Interviewer: Which surface of the target does the binder cover?

Designer: A largely hydrophobic helix face and the exposed edge of a neighbouring strand, with loops and arginines around the rim. The target is adenylyl-sulfate kinase from Malvoideae. The structures and binding effects here all come from computation rather than measurement.

Interviewer: The target sequence is MIVLLFFLIATNGKATNIVWHKSSVGKVHRQEVLQQKGCVIWITGLSGSGKSTLACALCQALYSRGKLAYILDGDNVRHGLNRDLSFKAEDRAENIRRIGEVAKLFADAGIICIASVLSPYRKDRDACRSLLPEGDFIEVLLVLMIRMNHP

The starting minibinder, our first running best, is MTLDEMVEAILEAVEESQKDGGDYNLLLVEVVRVDDEEEKDDVKEELKFMEEEDDVKVEMEDNYFRVYLR

How do they meet?

Designer: The binder's first helix lies against target Leu54, Leu58 and Leu62. Its first strand pairs with the target's backbone at Glu139, Leu141 and Val143. Its second helix reaches the target loops around Leu46 and Pro120.

Interviewer: The first candidate mutates the binder with G21N and D55W. What do those loop residues do?

Designer: Gly21 grazes target Glu134 and Gly135, and Asp55 forms a salt bridge with target Arg122. Predicted affinity falls. Trp55 rests against target Arg125 and Leu141, which may not repay the lost charge pairing, though Asn21 could also contribute.

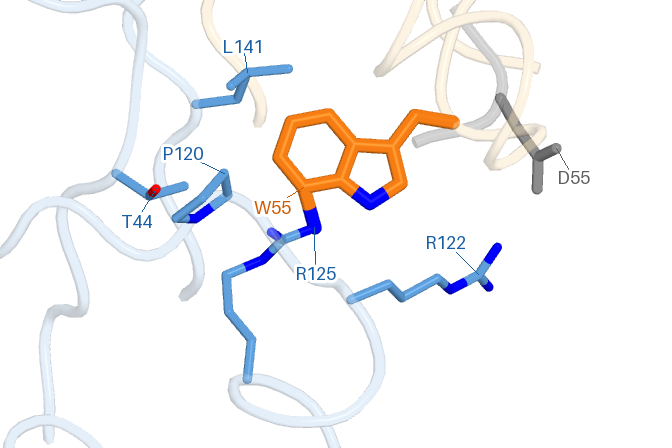
D55W near target Arg122, Arg125 and Leu141, with the old side chain gray, the new one orange and target residues blue. Each close-up shows one of several predicted models, with close polar atoms joined by dashes; only those that persist from model to model count as bonds in the text.

Interviewer: What about S17N with L28A?

Designer: Ser17 hydrogen-bonds to target Gly135, while Leu28 sits against target Val140 and Leu142 and pairs with that strand. Predicted binding is greatly reduced. Asn17 loses the hydrogen bond and Ala28 keeps no stable contact, suggesting that alanine is too small to anchor the strand.

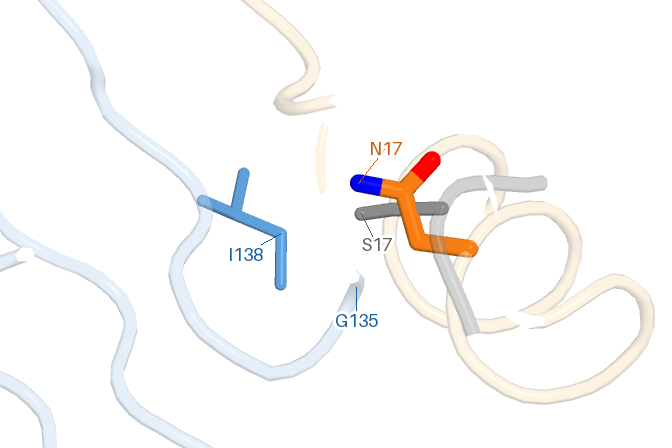
S17N beside target Gly135 and Ile138.

Interviewer: And L28F, R33S and E53M?

Designer: Besides Leu28's strand contacts, these involve Arg33, against target Met148, and Glu53, which touches target Tyr121 and hydrogen-bonds to the Arg122 backbone. The modelled interaction gets weaker. Phe28 keeps leucine's contacts, but the binder shifts, Ser33 leaves target Met148, and Met53 trades the hydrogen bond for contact with target Pro120. Either loss could matter.

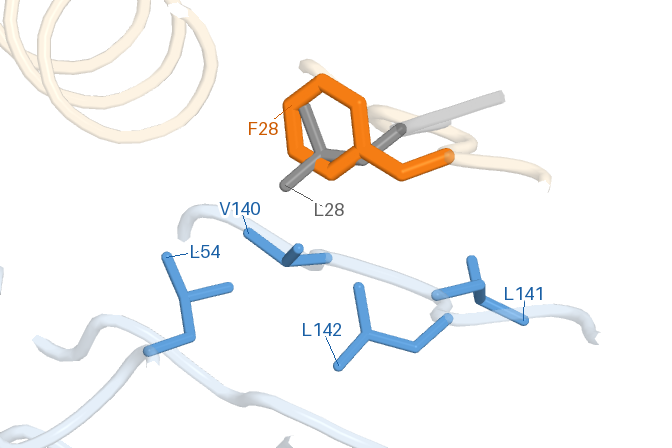
L28F among target Leu54, Val140 and Leu142.

Interviewer: How do E8Q and G21F fare?

Designer: Glu8, in the first helix, makes a salt bridge with target Arg65, and Gly21 skims target Glu134 and Gly135. The pair is predicted to be deleterious. Gln8 gives up the bridge, and Phe21 adds bulk without gaining contact. Their effects cannot be separated.

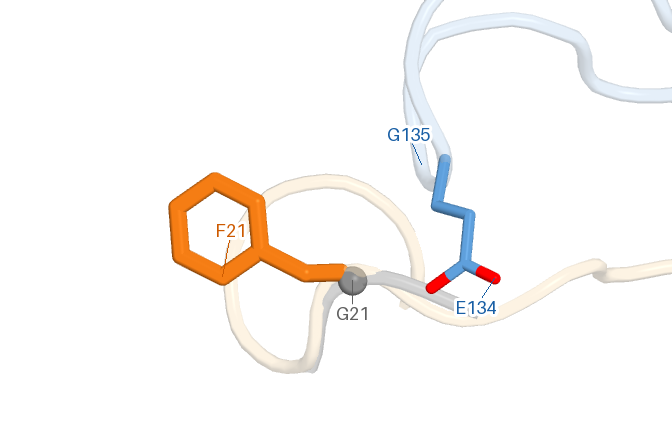
G21F near target Glu134 and Gly135.

Interviewer: Suppose we take E8D and E53G.

Designer: Glu8 pairs with target Arg65, and Glu53 holds target Tyr121 and Arg122. Predicted affinity falls. Asp8 preserves the bridge, whereas Gly53 hardly reaches the target. Glycine may also loosen the second helix.

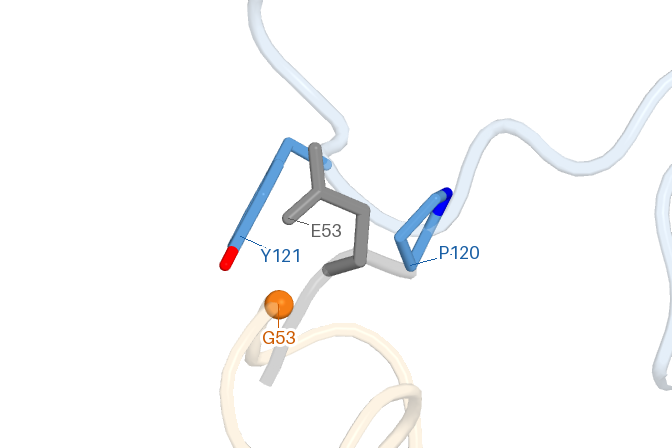
E53G near target Pro120 and Tyr121, with the old binder overlaid on the new pose.

Interviewer: What happens with L28M, V43A and F49M?

Designer: Leu28 contacts target Val140 and Leu142. In the second helix, Val43 has no stable target contact, while Phe49 leans on target Pro120 and Tyr121. This set is predicted to diminish binding. The binder moves, Met28 loses target Leu142, and Met49 disengages. A flat ring probably suits that proline and tyrosine better than a flexible chain.

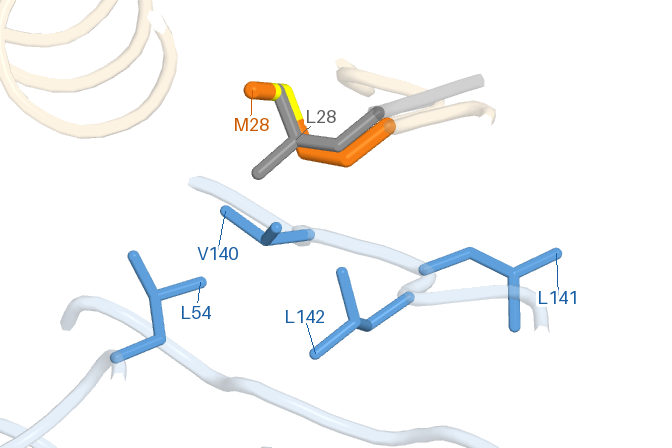
L28M beside target Val140, Leu141 and Leu142.

Interviewer: Then M6Y, V32A and E46L?

Designer: Met6 only brushes target leucines, Val32 touches target Val143, and Glu46 hydrogen-bonds to target Ser47. Predicted binding is reduced. Tyr6 stays marginal and Ala32 meets target Leu144 instead. Binder Leu46 touches target Leu46 but cannot replace the hydrogen bonds, a plausible cost.

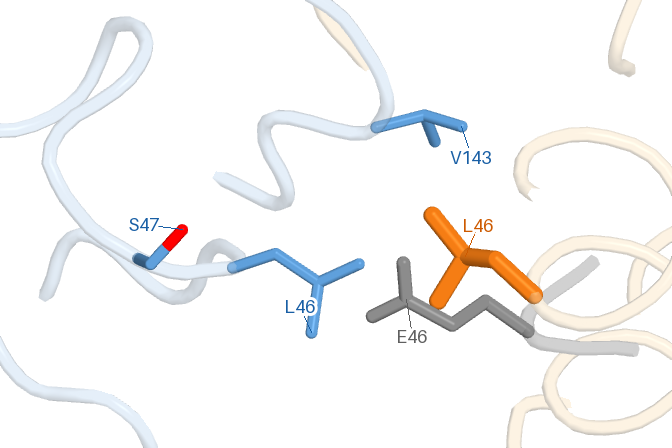
E46L near target Leu46, Ser47 and Val143.

Interviewer: Consider L3R, L11S and E53F.

Designer: Leu3 covers target Leu54 and Ala57, Leu11 covers target Leu58, Leu62 and Arg65, and Glu53 binds the target's Arg122 backbone. The modelled interaction gets much weaker. Phe53 finds hydrophobic partners, including target Leu46 and Leu141, in a shifted pose. However, Arg3 and Ser11 withdraw from the target's leucines, probably leaving that greasy face poorly covered.

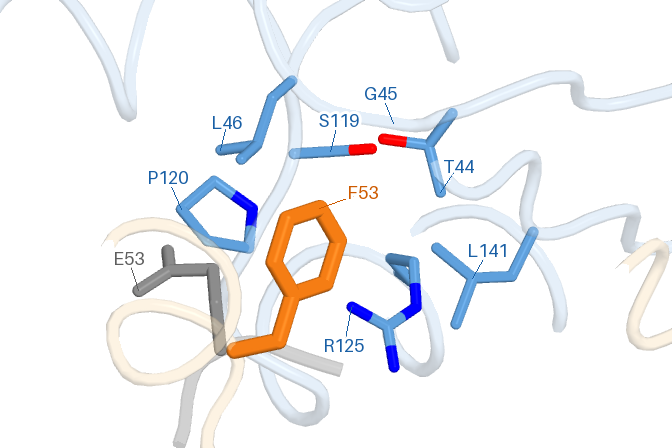
E53F near target Leu46, Pro120 and Leu141, with the old binder overlaid on the new pose.

Interviewer: What of E8I, D23Q and L26I?

Designer: Glu8 and Asp23 form salt bridges with target Arg65 and Arg129, respectively, and Leu26 pairs with the target strand. Predicted binding is essentially unchanged, so the running best stays. Both bridges disappear, while Ile26 keeps the pairing and adds contact with target Val140. Either the bridges contribute little here or the new packing compensates.

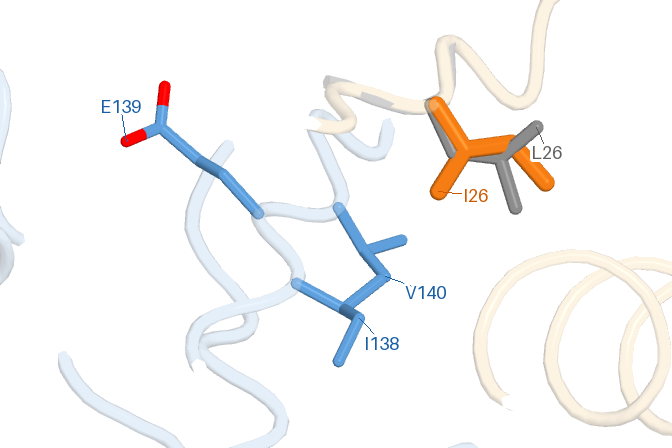
L26I beside target Ile138, Glu139 and Val140.

Interviewer: And V34F with E53L?

Designer: Val34, in a loop, has no lasting target contact, and Glu53 engages target Tyr121 and Arg122. Predicted affinity falls. Phe34 reaches target Met148, and Leu53 touches target Pro120 and Tyr121. The missing hydrogen bond from position 53 may outweigh those additions.

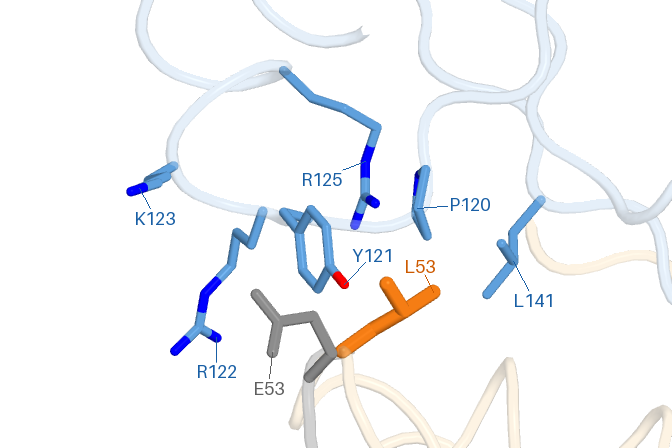
E53L near target Pro120, Tyr121 and Arg122.

Interviewer: Where do Y24K, V29S and E30N lead?

Designer: Tyr24, in the first strand, hydrogen-bonds through its backbone to target Arg129 and Glu139. Val29 makes no stable contact, and Glu30 grazes target Leu144. Predicted binding is improved, and this becomes the running best. Lys24 pairs with target Phe137 and Glu139 and touches Ile138, while Ser29 pairs with target Leu144. Asn30 remains peripheral. Binder Gly21 and Asp23 also gain hydrogen bonds to the target loop around Gly135. Longer backbone pairing is the likely benefit, though no mutation is isolated.

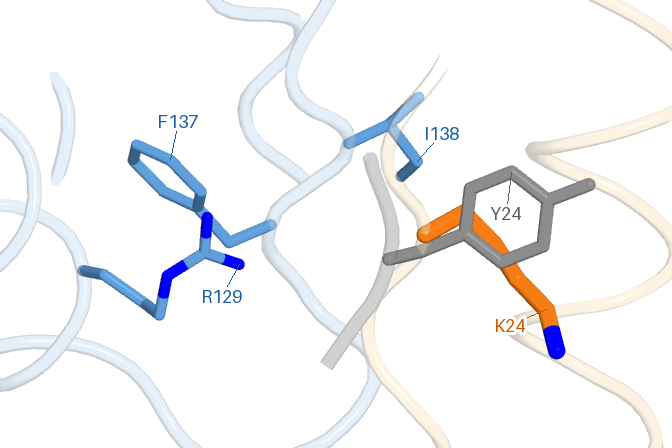
Y24K near target Arg129, Phe137 and Ile138.

Interviewer: Building on that, what about E8Q, G22P and D23L?

Designer: Glu8 pairs with target Arg65, and Gly22 skims target Glu134. Asp23 now bridges to target Arg129 and hydrogen-bonds to the target backbone from Gly135 to Phe137. The modelled interaction gets weaker. Gln8 loses its bridge, Pro22 touches target Glu134, and Leu23 detaches. Leucine's side chain cannot accept hydrogen bonds, which probably undoes that polar network.

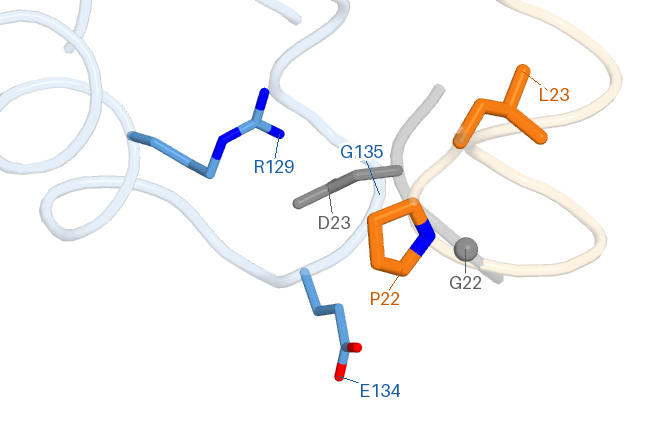
D23L and G22P near target Arg129, Glu134 and Gly135, with the old binder overlaid on the new pose.

Interviewer: How about G21I, L27W and V32L?

Designer: Gly21 bonds to the backbone of target Gly135, Leu27 touches target Leu141 and Val143, and Val32 also meets that valine. Predicted affinity falls sharply. Leu32 gains contacts, but Trp27 loses target Val143 and Ile21 loses its hydrogen bond. Neighbouring backbone bonds go too, so the added bulk may distort the pairing.

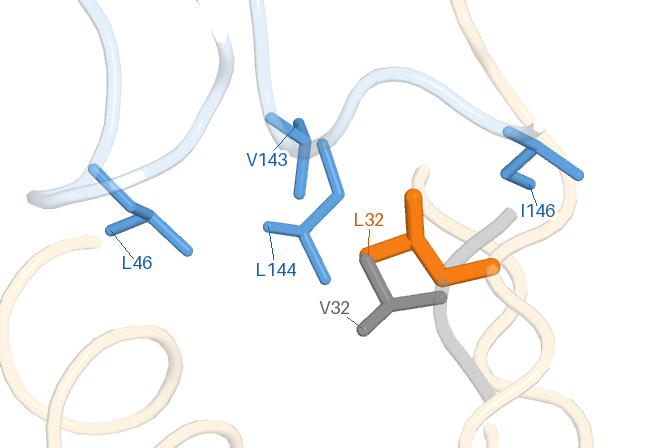
V32L among target Val143, Leu144 and Ile146.

Interviewer: What do L27K and E53D do?

Designer: Leu27 lies on target Leu141 and Val143, and Glu53 reaches target Tyr121 and Arg122. The pair is predicted to be strongly deleterious. The binder shifts, with Lys27 holding a charge against the same hydrophobic residues. Asp53 loses contact, perhaps because it is too short.

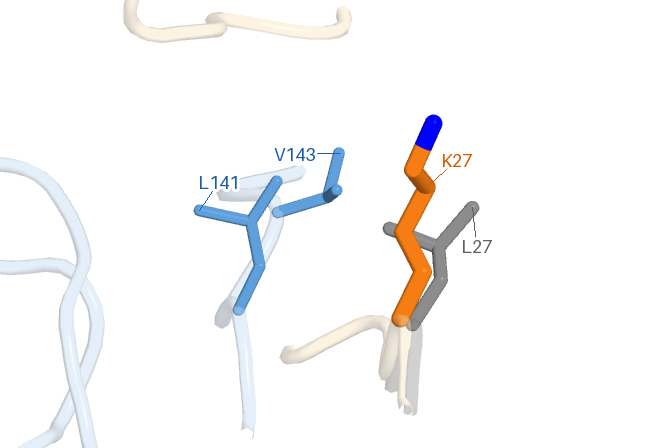
L27K beside target Leu141 and Val143.

Interviewer: And L47Q, D55E and V67I?

Designer: Leu47 touches target Leu46, Asp55 bridges to target Arg122, and Val67, in the third strand, meets target Val143. Predicted binding is greatly reduced. Gln47 keeps its partner, Glu55 adds target Arg125, and Ile67 adds target Leu144, so their contacts do not explain it. The pose changes, however, and binder Phe49 loses target Tyr121.

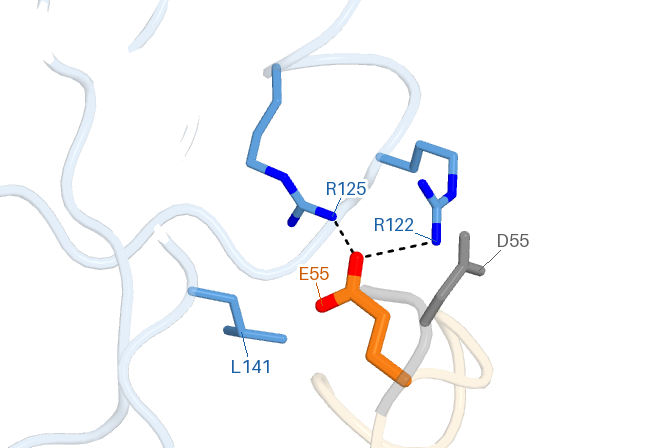
D55E near target Arg122, Arg125 and Leu141, with the old binder overlaid on the new pose.

Interviewer: What happens with V14W and E53Q?

Designer: Val14, in the first helix, touches target Ile41 and Ile138. Glu53 contacts target Tyr121 and the Arg122 backbone. The combination is predicted to boost binding and becomes the running best. Trp14 spreads across target Leu62, Lys67, Ile112 and Ile138, plausibly filling space that valine leaves empty. Gln53 has glutamate's reach and retains the hydrogen bond. Neither can claim the gain alone.

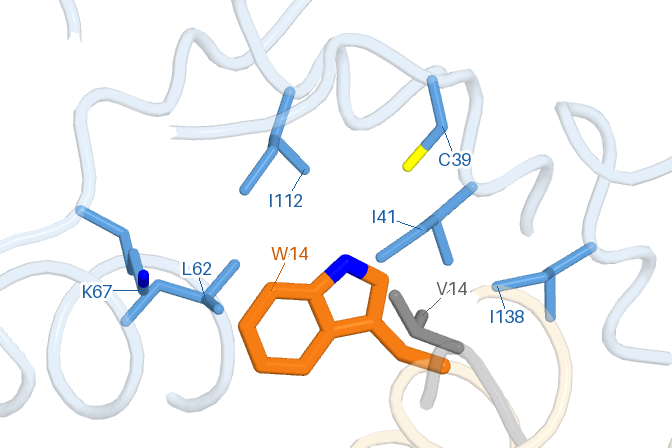
V14W among target Leu62, Lys67, Ile112 and Ile138.

Interviewer: From there, what about L11E, G22Q and S29F?

Designer: Leu11 covers target Leu58 and Leu62, while Gly22 and Ser29 now make only glancing contacts. The modelled interaction gets far weaker. Gln22 adds little, and Phe29 meets target Val143 and Leu144. Glu11 bridges to target Arg65 but abandons the leucines. As with serine there, losing hydrophobic cover is the likely problem.

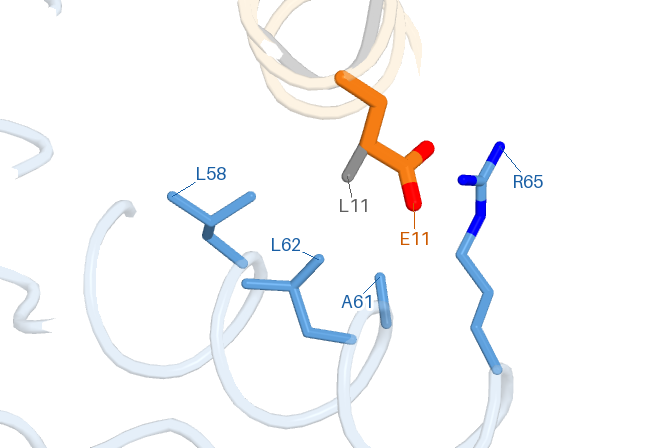
L11E near target Leu58, Leu62 and Arg65.

Interviewer: And Q18A with G22K?

Designer: Gln18 just brushes target Lys37, and Gly22 skims target Glu134 and Gly135. The pair is predicted to be neutral, leaving the running best in place. Both replacements remain peripheral, suggesting some tolerance at these positions.

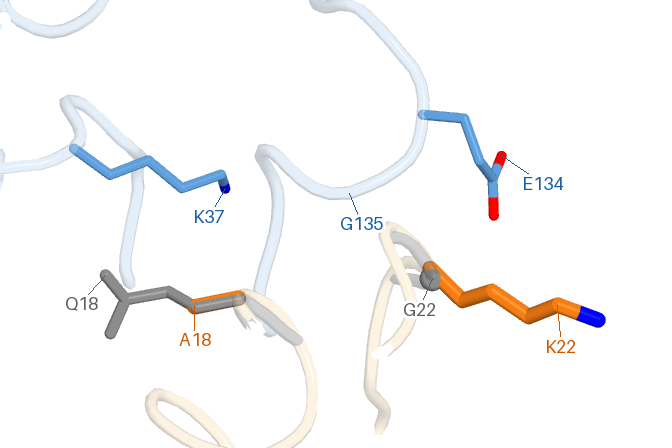
G22K and Q18A near target Lys37, Glu134 and Gly135.

Interviewer: Which design is best overall?

Designer: The one carrying V14W, Y24K, V29S, E30N and E53Q. Its predicted binding is greatly improved over the start, and its interface is modelled with confidence.

Its sequence is MTLDEMVEAILEAWEESQKDGGDKNLLLSNVVRVDDEEEKDDVKEELKFMEEQDDVKVEMEDNYFRVYLR

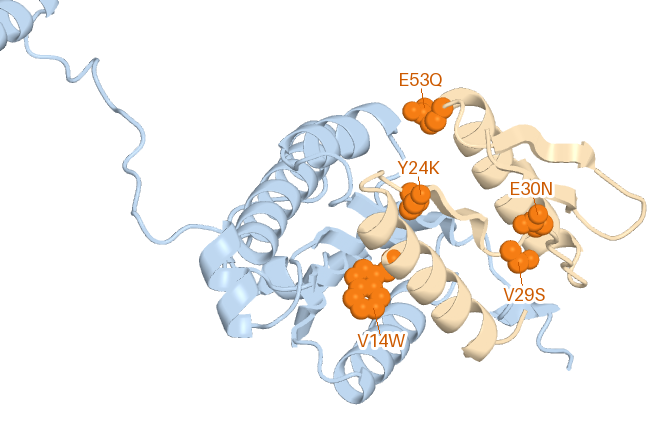
The final complex, with the target pale blue, the binder pale orange and side chains that differ from the start as orange spheres.

Interviewer: What does this target want from a binder?

Designer: The predictions favor hydrophobic side chains at binder positions 3, 7, 10 and 11 over the target's helix, with a large aromatic at 14. They favor backbone pairing from Lys24 through Leu28, medium aliphatic residues at 26 to 28, and Gly21 and Asp23 against the adjoining target loop. In the second helix, they favor Glu46 for target Ser47, Phe49 for target Pro120 and Tyr121, and a long polar residue such as glutamine at 53. Binder Asp54 and Asp55 complement target Arg122 and Arg125.

They disfavor polar residues at 11, charge or great bulk at 27, alanine at 28, and short or hydrophobic replacements at 53. Because these mutations come in groups, each preference is an inference, and extra contacts alone do not ensure stronger predicted binding.